Researcher: The target is a PqqD family protein from Hyphomicrobiales: MLDLSTMVKKSAAQVSCVLNEEVAVLNVERALYFGLQGVGAYVWDRLEEPRSVAEICDDVLANFDVPPDVCQRDVMGFLDSLSEAGLIETVRA

The starting design is this nanobody: DVQLQASGGGSVQAGGSLRLSCVASQNISDFRSMGWYRQVPGSQRERVALIRPYITEYAGSVEGRFTISRDNAKNSIYLQMNNLKPEDSAVYYCRADGEGSYWGQGTQVTVSS

Modelled complex:
């Protein structure tokens, strides 16, 4: 379970590319295909280096017109989805 | 009580396209996720596509050919199916997950070679 202080980054077990303003992500070990757009594509681009969940939420609030409680819920749900899919990993500080 | 009504199935030749629709009886922004599954007789339902906030997921067998989308104003999700193959023939079901899990009635897709 992720919390605001958890650090995450892209997993080594994925490849991604930009296609028609979406990010397409493949988990190479599971042969699963994912599409990311809007906030999802924005967050994904920022995960080359470890980021805390709190930092990600703050960046989304600064760059998108969303209510803070909706932002936190949807960003945390999104990161949980990426973690479940093996696309990101947690990093110890 | 949540009701999901799937439609848009039919018969098409290989290489053709179909668009499935699923209309919910309540605001779909309340669901954690929605998606499309398919089933051939004698097999388990296979997840085809899933849509959640900021992310979509597809089975490898449909990658690049199918697109799931959502229209909150119409309380609907869609599955655009292009370059259809005989292997895509199945009953397609929509599903929503929120406080509970809900299934629509199936819609038959038949792709002839």
């Amino acid at each position: 379970m992720l919390d605001l202080s958890t650090m995450v980054k892209k997993s080594a077990a994925q490849v991604s590319c930009v296609l028609n303003e979406e990010v397409a992500v493949l988990n190479v070990e599971r042969a699963l295909y994912f599409g990311l757009q809007g906030v999802g594509a924005y967050v994904w681009d920022r995960l080359e280096e470890p980021r805390s969940v709190a930092e990600i939420c703050d960046d989304v609030l600064a760059n998108f017109d969303v209510p803070p409680d909706v932002c936190q819920r949807d960003v945390m749900g999104f990161l949980d989805s990426l973690s479940e899919a093996g696309l990101i990993e947690t990093v110890r500080a | 009580d949540v009701q999901l009504q799937a439609s848009g199935g039919g018969s098409v030749q290989a290489g053709g396209s179909l668009r499935l629709s699923c209309v919910a009886s309540q605001n779909i922004s309340d669901f954690r996720s929605m998606g499309w599954y398919r089933q051939v007789p004698g097999s388990q339902r296979e997840r085809v596509a899933l849509i959640r906030p900021y992310i979509t997921e597809y089975a490898g067998s449909v990658e690049g050919r199918f697109t799931i989308s959502r229209d909150n104003a119409k309380n609907s999700i869609y599955l655009q199916m292009n370059n259809l193959k005989p292997e895509d023939s199945a009953v397609y079901y929509c599903r929503a997950d929120g406080e509970g899990s809900y299934w629509g009635q199936g819609t038959q897709v038949t792709v002839s070679s």

How does it sit?

Modeller: The structures are models, so every effect on binding is a prediction. Numbering runs sequentially along each chain. The binder's CDR2 lies along a target strand, with T56 and Y58 making backbone hydrogen bonds to the target's G35 and Y33. Binder residues P53, Y54 and I55 rest against neighbouring helices and the strand, and R52 reaches the target's S81 and E84. The binder's E57 touches F34, and its framework E63 touches Y33.

Researcher: Is the binder replacement I55F better, worse or equivalent?

Modeller: Predicted to be far worse. I55 packs against the target's F34, L36 and F78, whereas the F55 design has no reliable placement. The larger ring may not fit with the loop as it stands.

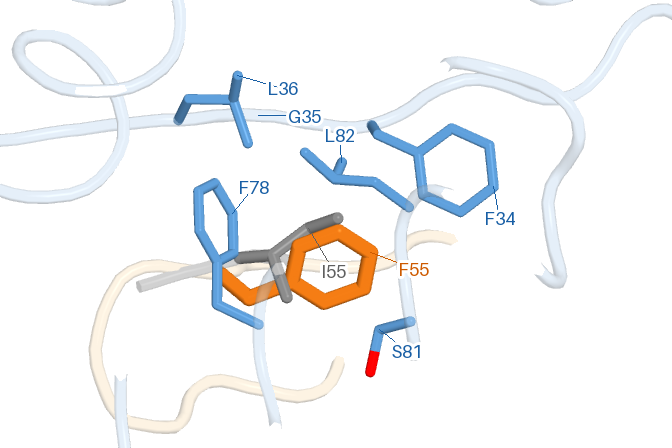
I55F beside target F34, L36 and F78, with the old side chain gray, the new one orange and target residues blue. These views use one predicted model apiece and draw its polar contacts as dashes; a bond that most other predictions lack is treated as absent in the text.

Researcher: Does Y54M improve affinity?

Modeller: No, predicted affinity drops. Y54 covers the target's V39, G40, D74, V75 and F78. With methionine the docking becomes uncertain, perhaps because a flexible chain cannot substitute for a broad ring.

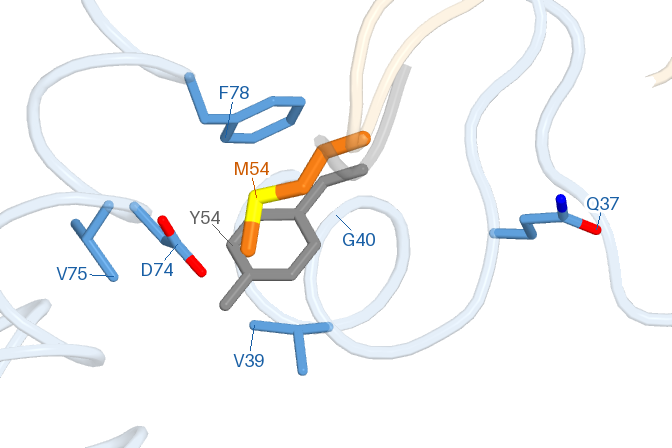
Y54M near target V39, G40, D74 and F78.

Researcher: With R52Y, is binding tightened or loosened?

Modeller: Loosened, by the look of the model. R52 hydrogen-bonds to the target's S81 and forms a salt bridge with E84. Tyrosine lacks the charge for that bridge, and no dependable pose emerges.

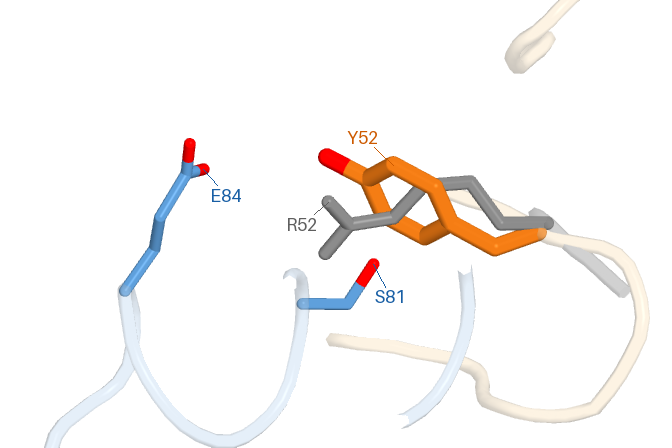
R52Y near target S81 and E84.

Researcher: If we introduce Y54L, should we expect improvement?

Modeller: No, expect a decline. Leucine is hydrophobic but probably too small to span the target surface from V39 to F78, and the binder's position is unresolved.

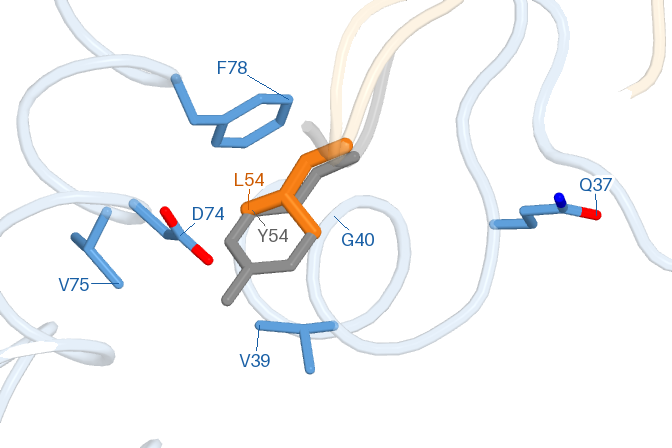
Y54L near target V39, G40 and F78.

Researcher: Does P53L bind more tightly than the parent, our best design so far?

Modeller: Yes, more tightly in the prediction, and it becomes the parent. Like proline, leucine packs on the target's D74, while Y54 loses its contact with V75. The contacts don't explain the gain, though removing proline may let the loop relax.

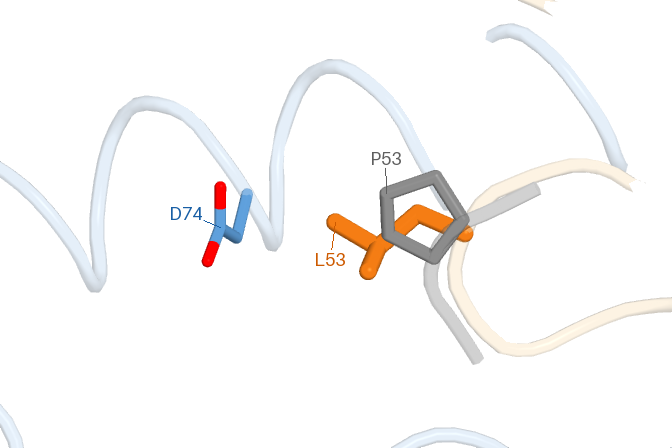
P53L beside target D74.

Researcher: How does Y54N rate?

Modeller: As a far worse binder, computationally. The parent's ring lies on the target's V39, G40, D74 and F78. Small, polar asparagine seems ill suited to that mostly nonpolar patch, and the design finds no convincing position.

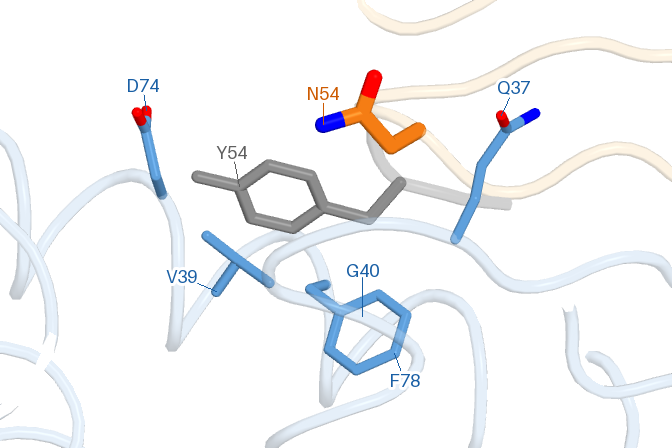
Y54N laid onto the parent's pose, near target V39, G40 and F78.

Researcher: Does R52D raise affinity?

Modeller: No, modelled affinity falls steeply, and the pose is unreliable. Aspartate would put a negative charge near the target's E84, plausibly turning arginine's attraction into repulsion.

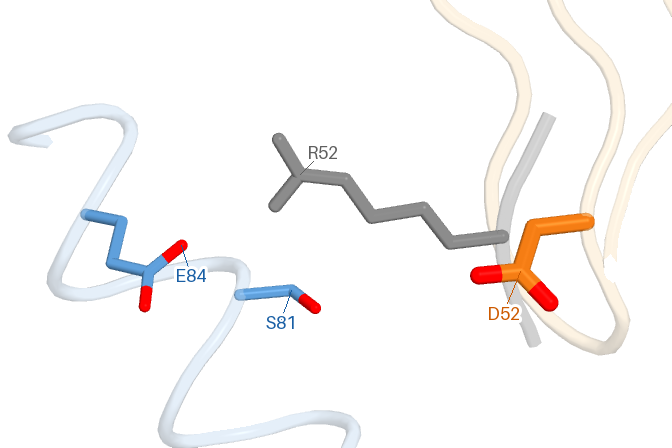
R52D near target S81 and E84.

Researcher: Does E57Y tighten or loosen binding?

Modeller: It is predicted to loosen it. Tyrosine still packs on the target's F34, but the binder shifts. L53 gains contact with the target's G77, and Y54 and T56 gain hydrogen bonds to Q37 and E22. However, the R52 salt bridge to E84 and the Y58 backbone bond to Y33 are lost, apparently a poor trade.

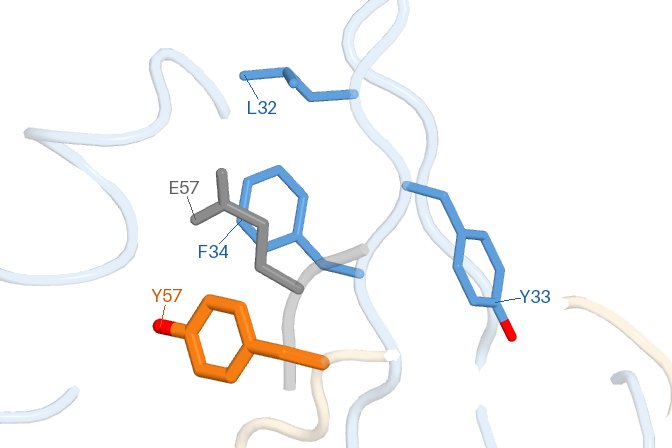
E57Y beside target L32, Y33 and F34.

Researcher: Should we expect L53S to help?

Modeller: No, expect weaker binding. Leucine rests on the target's D74, while serine leaves the docking in doubt. Serine also removes proline's constraint, so nonpolar bulk probably matters here too.

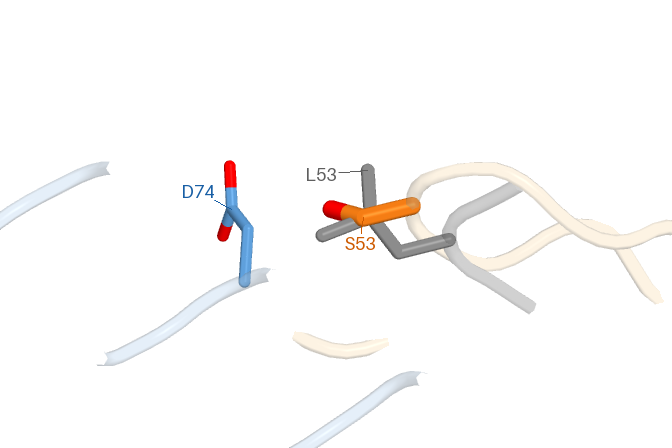
L53S near target D74.

Researcher: Does Y54R bind more tightly than the parent?

Modeller: No, much less tightly by prediction, with no trustworthy pose. Although the target's D74 is nearby, arginine presumably brings charge onto V39 and F78 without replacing the ring's packing.

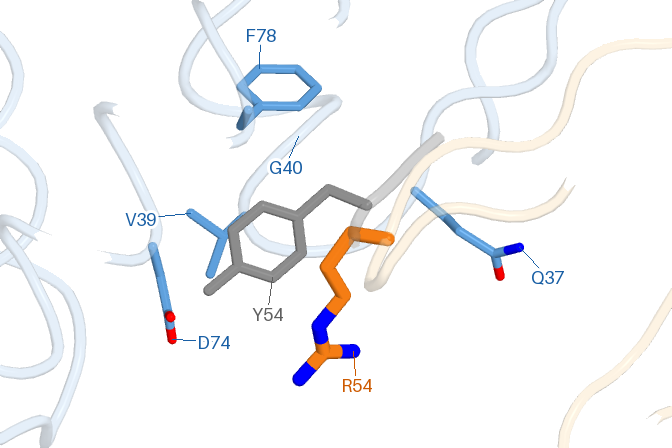
Y54R laid onto the parent's pose, near target V39, D74 and F78.

Researcher: Is E57T better, worse or equivalent?

Modeller: Worse, in the model. Threonine keeps the contact with the target's F34, and the binder makes the same gains and losses as with E57Y, also losing Y54's packing on D74. Two such different replacements suggest that glutamate helps maintain the parent's arrangement.

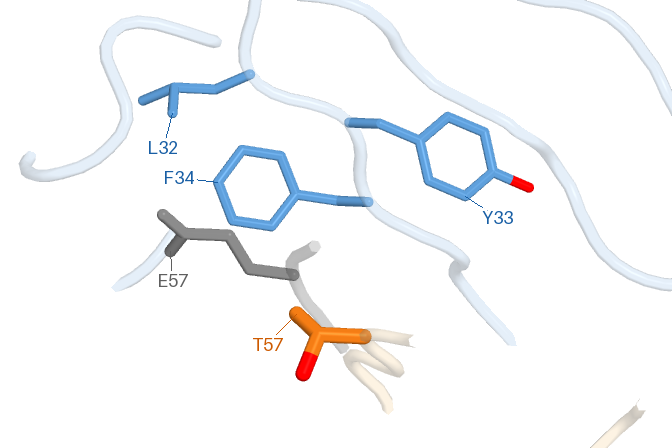
E57T beside target L32, Y33 and F34.

Researcher: Does Y58D improve affinity?

Modeller: No, computed affinity drops sharply. Y58 pairs with the target's Y33 through its backbone, yet with aspartate the binder has no settled position. Aspartate's low preference for strands, or its negative charge, may disrupt that pairing.

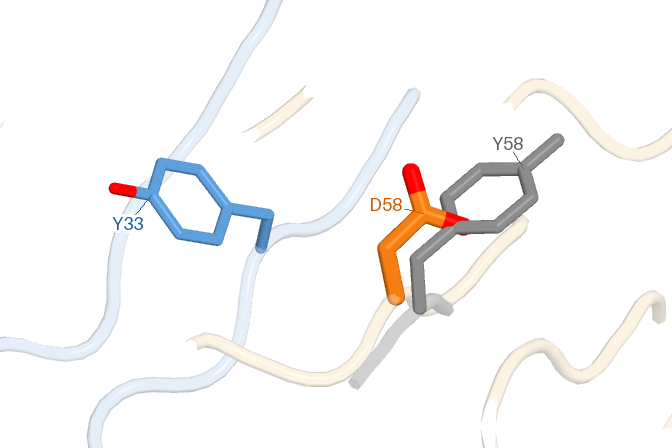
Y58D near target Y33.

Researcher: With L53 in place, does Y54L tighten or loosen binding?

Modeller: It loosens predicted binding greatly, again without a credible pose. The neighbouring leucine seems unable to compensate for losing the ring over the target's V39, G40 and F78.

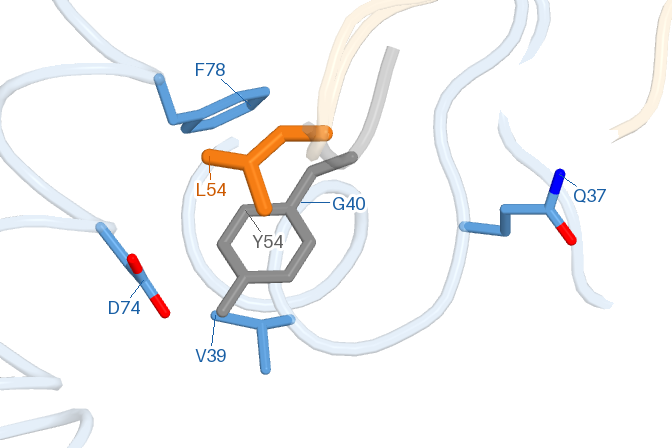
Y54L laid onto the parent's pose, near target V39, G40 and F78.

Researcher: If we introduce Y54W, should the binder improve?

Modeller: Yes, improvement is expected, and this becomes the parent. Tryptophan keeps tyrosine's contacts, reaches the target's V75 and makes a backbone hydrogen bond with Q37. The binder's T56 also gains a hydrogen bond to Q37. The broader ring likely fills the patch better and seats the loop against the target.

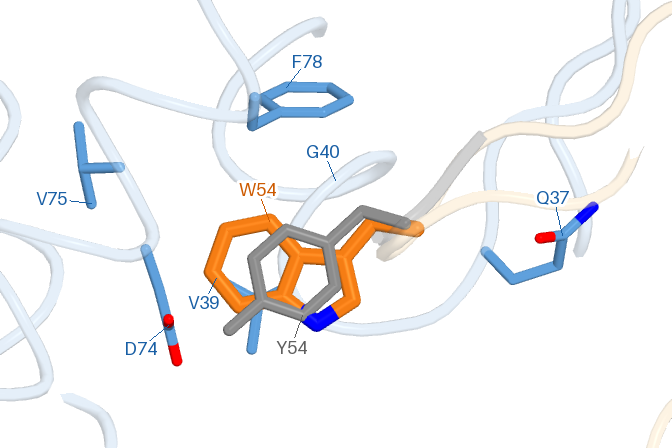
Y54W among target Q37, V39, G40, D74, V75 and F78.

Researcher: Does T56L bind more tightly than that parent?

Modeller: No, less tightly in the model. Leucine keeps the backbone pairing with the target's G35 and packs on G35 and Q37. It lacks threonine's hydroxyl, though, and the additional hydrogen bonds to those residues vanish. Packing appears not to repay them.

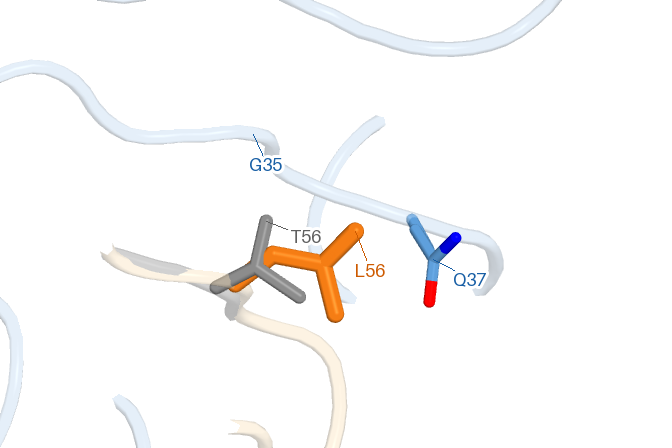
T56L beside target G35 and Q37.

Researcher: How would you rate T56I?

Modeller: As a worse binder, by prediction. Isoleucine is branched like threonine, but retains only the backbone pairing with the target's G35. That points to the hydroxyl, more than shape, as the useful feature.

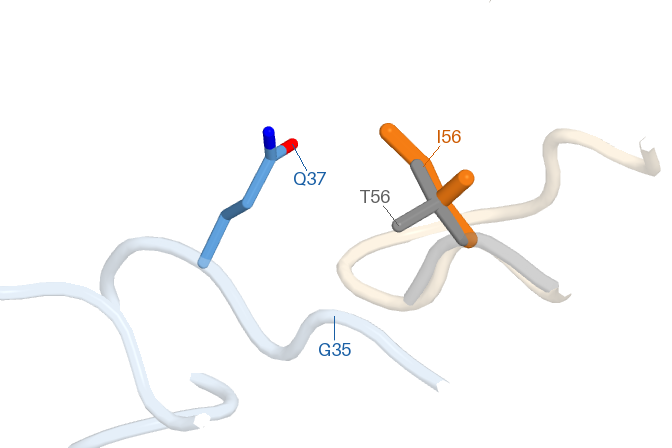
T56I beside target G35 and Q37.

Researcher: Does I55F improve affinity now that the parent carries L53 and W54?

Modeller: Yes, predicted affinity improves, and it is carried forward. Here isoleucine touches only the target's F34 and L36. Phenylalanine adds F78, S81, L82 and A85, plus a backbone hydrogen bond to Q37. The binder's R32 gains a salt bridge with E84, and R52 regains a hydrogen bond to S81. This replacement fares far worse in the starting design, so P53L, Y54W or both presumably let the loop accommodate it.

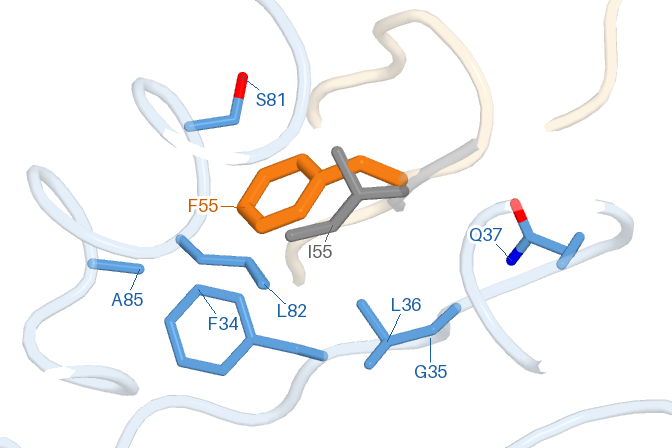
I55F among target F34, L36, Q37, S81, L82 and A85.

Researcher: With Y58R, is binding tightened or loosened?

Modeller: Seemingly neither in the model, so the parent keeps Y58. Arginine preserves both the backbone bond and the packing with the target's Y33. A long side chain can apparently do the ring's job here.

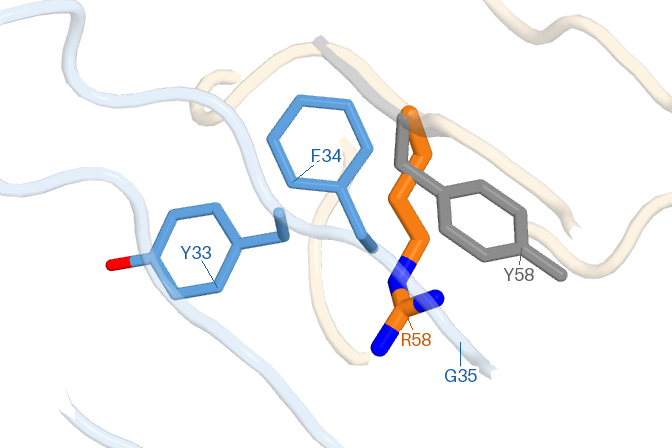
Y58R beside target Y33, F34 and G35.

Researcher: Should we expect an improvement from T56K?

Modeller: No, expect a decline. Lysine keeps the backbone pairing with the target's G35, packs on G35 and Q37, and forms a salt bridge with E22. But threonine's other hydrogen bonds go, as does F55's bond to Q37, and the bridge seems not to cover those losses.

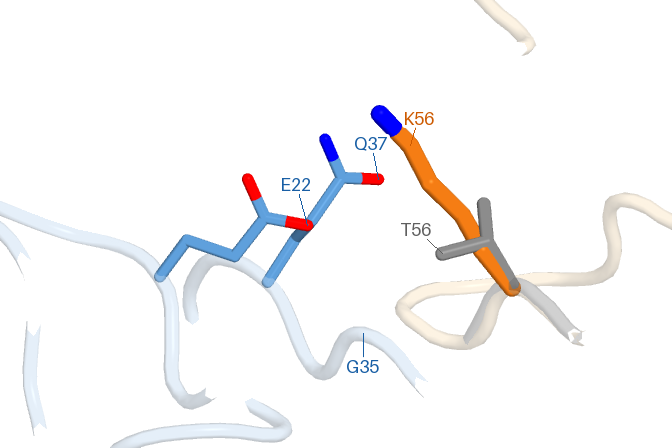
T56K near target E22, G35 and Q37.

Researcher: Which design is best overall?

Modeller: P53L+Y54W+I55F, predicted to bind far better than the start, with a confidently modelled interface: DVQLQASGGGSVQAGGSLRLSCVASQNISDFRSMGWYRQVPGSQRERVALIRLWFTEYAGSVEGRFTISRDNAKNSIYLQMNNLKPEDSAVYYCRADGEGSYWGQGTQVTVSS

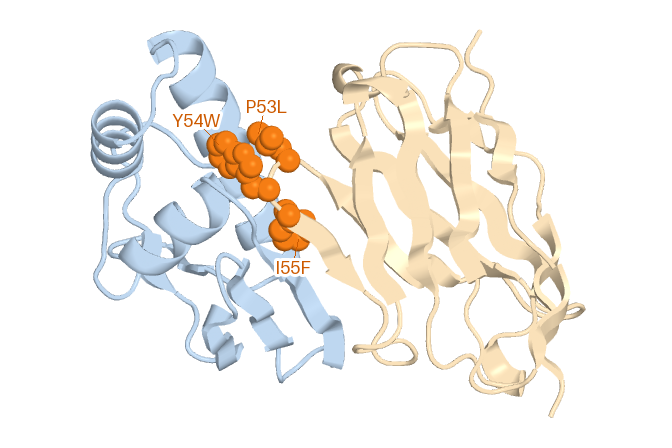
The final complex, with the target pale blue, the binder pale orange and the P53L+Y54W+I55F side chains as orange spheres.

Researcher: What does this target want from a binder?

Modeller: The predictions favor a CDR2 that pairs with the target's strand at Y33 and G35 and lays large nonpolar side chains against its helices. That means leucine at binder position 53, tryptophan at 54 over the target's V39, G40 and F78, and phenylalanine at 55 between F34 and L82, provided its neighbours suit it. Around this core they favor arginine at 52 facing E84, threonine at 56 for its hydrogen bonds, glutamate at 57, and tyrosine or arginine at 58.

They argue against nonaromatic residues at 54, serine at 53, aspartate at 58, and giving up the positive charge at 52. They also discourage new contacts at 56 or 57 that cost existing hydrogen bonds or the salt bridge.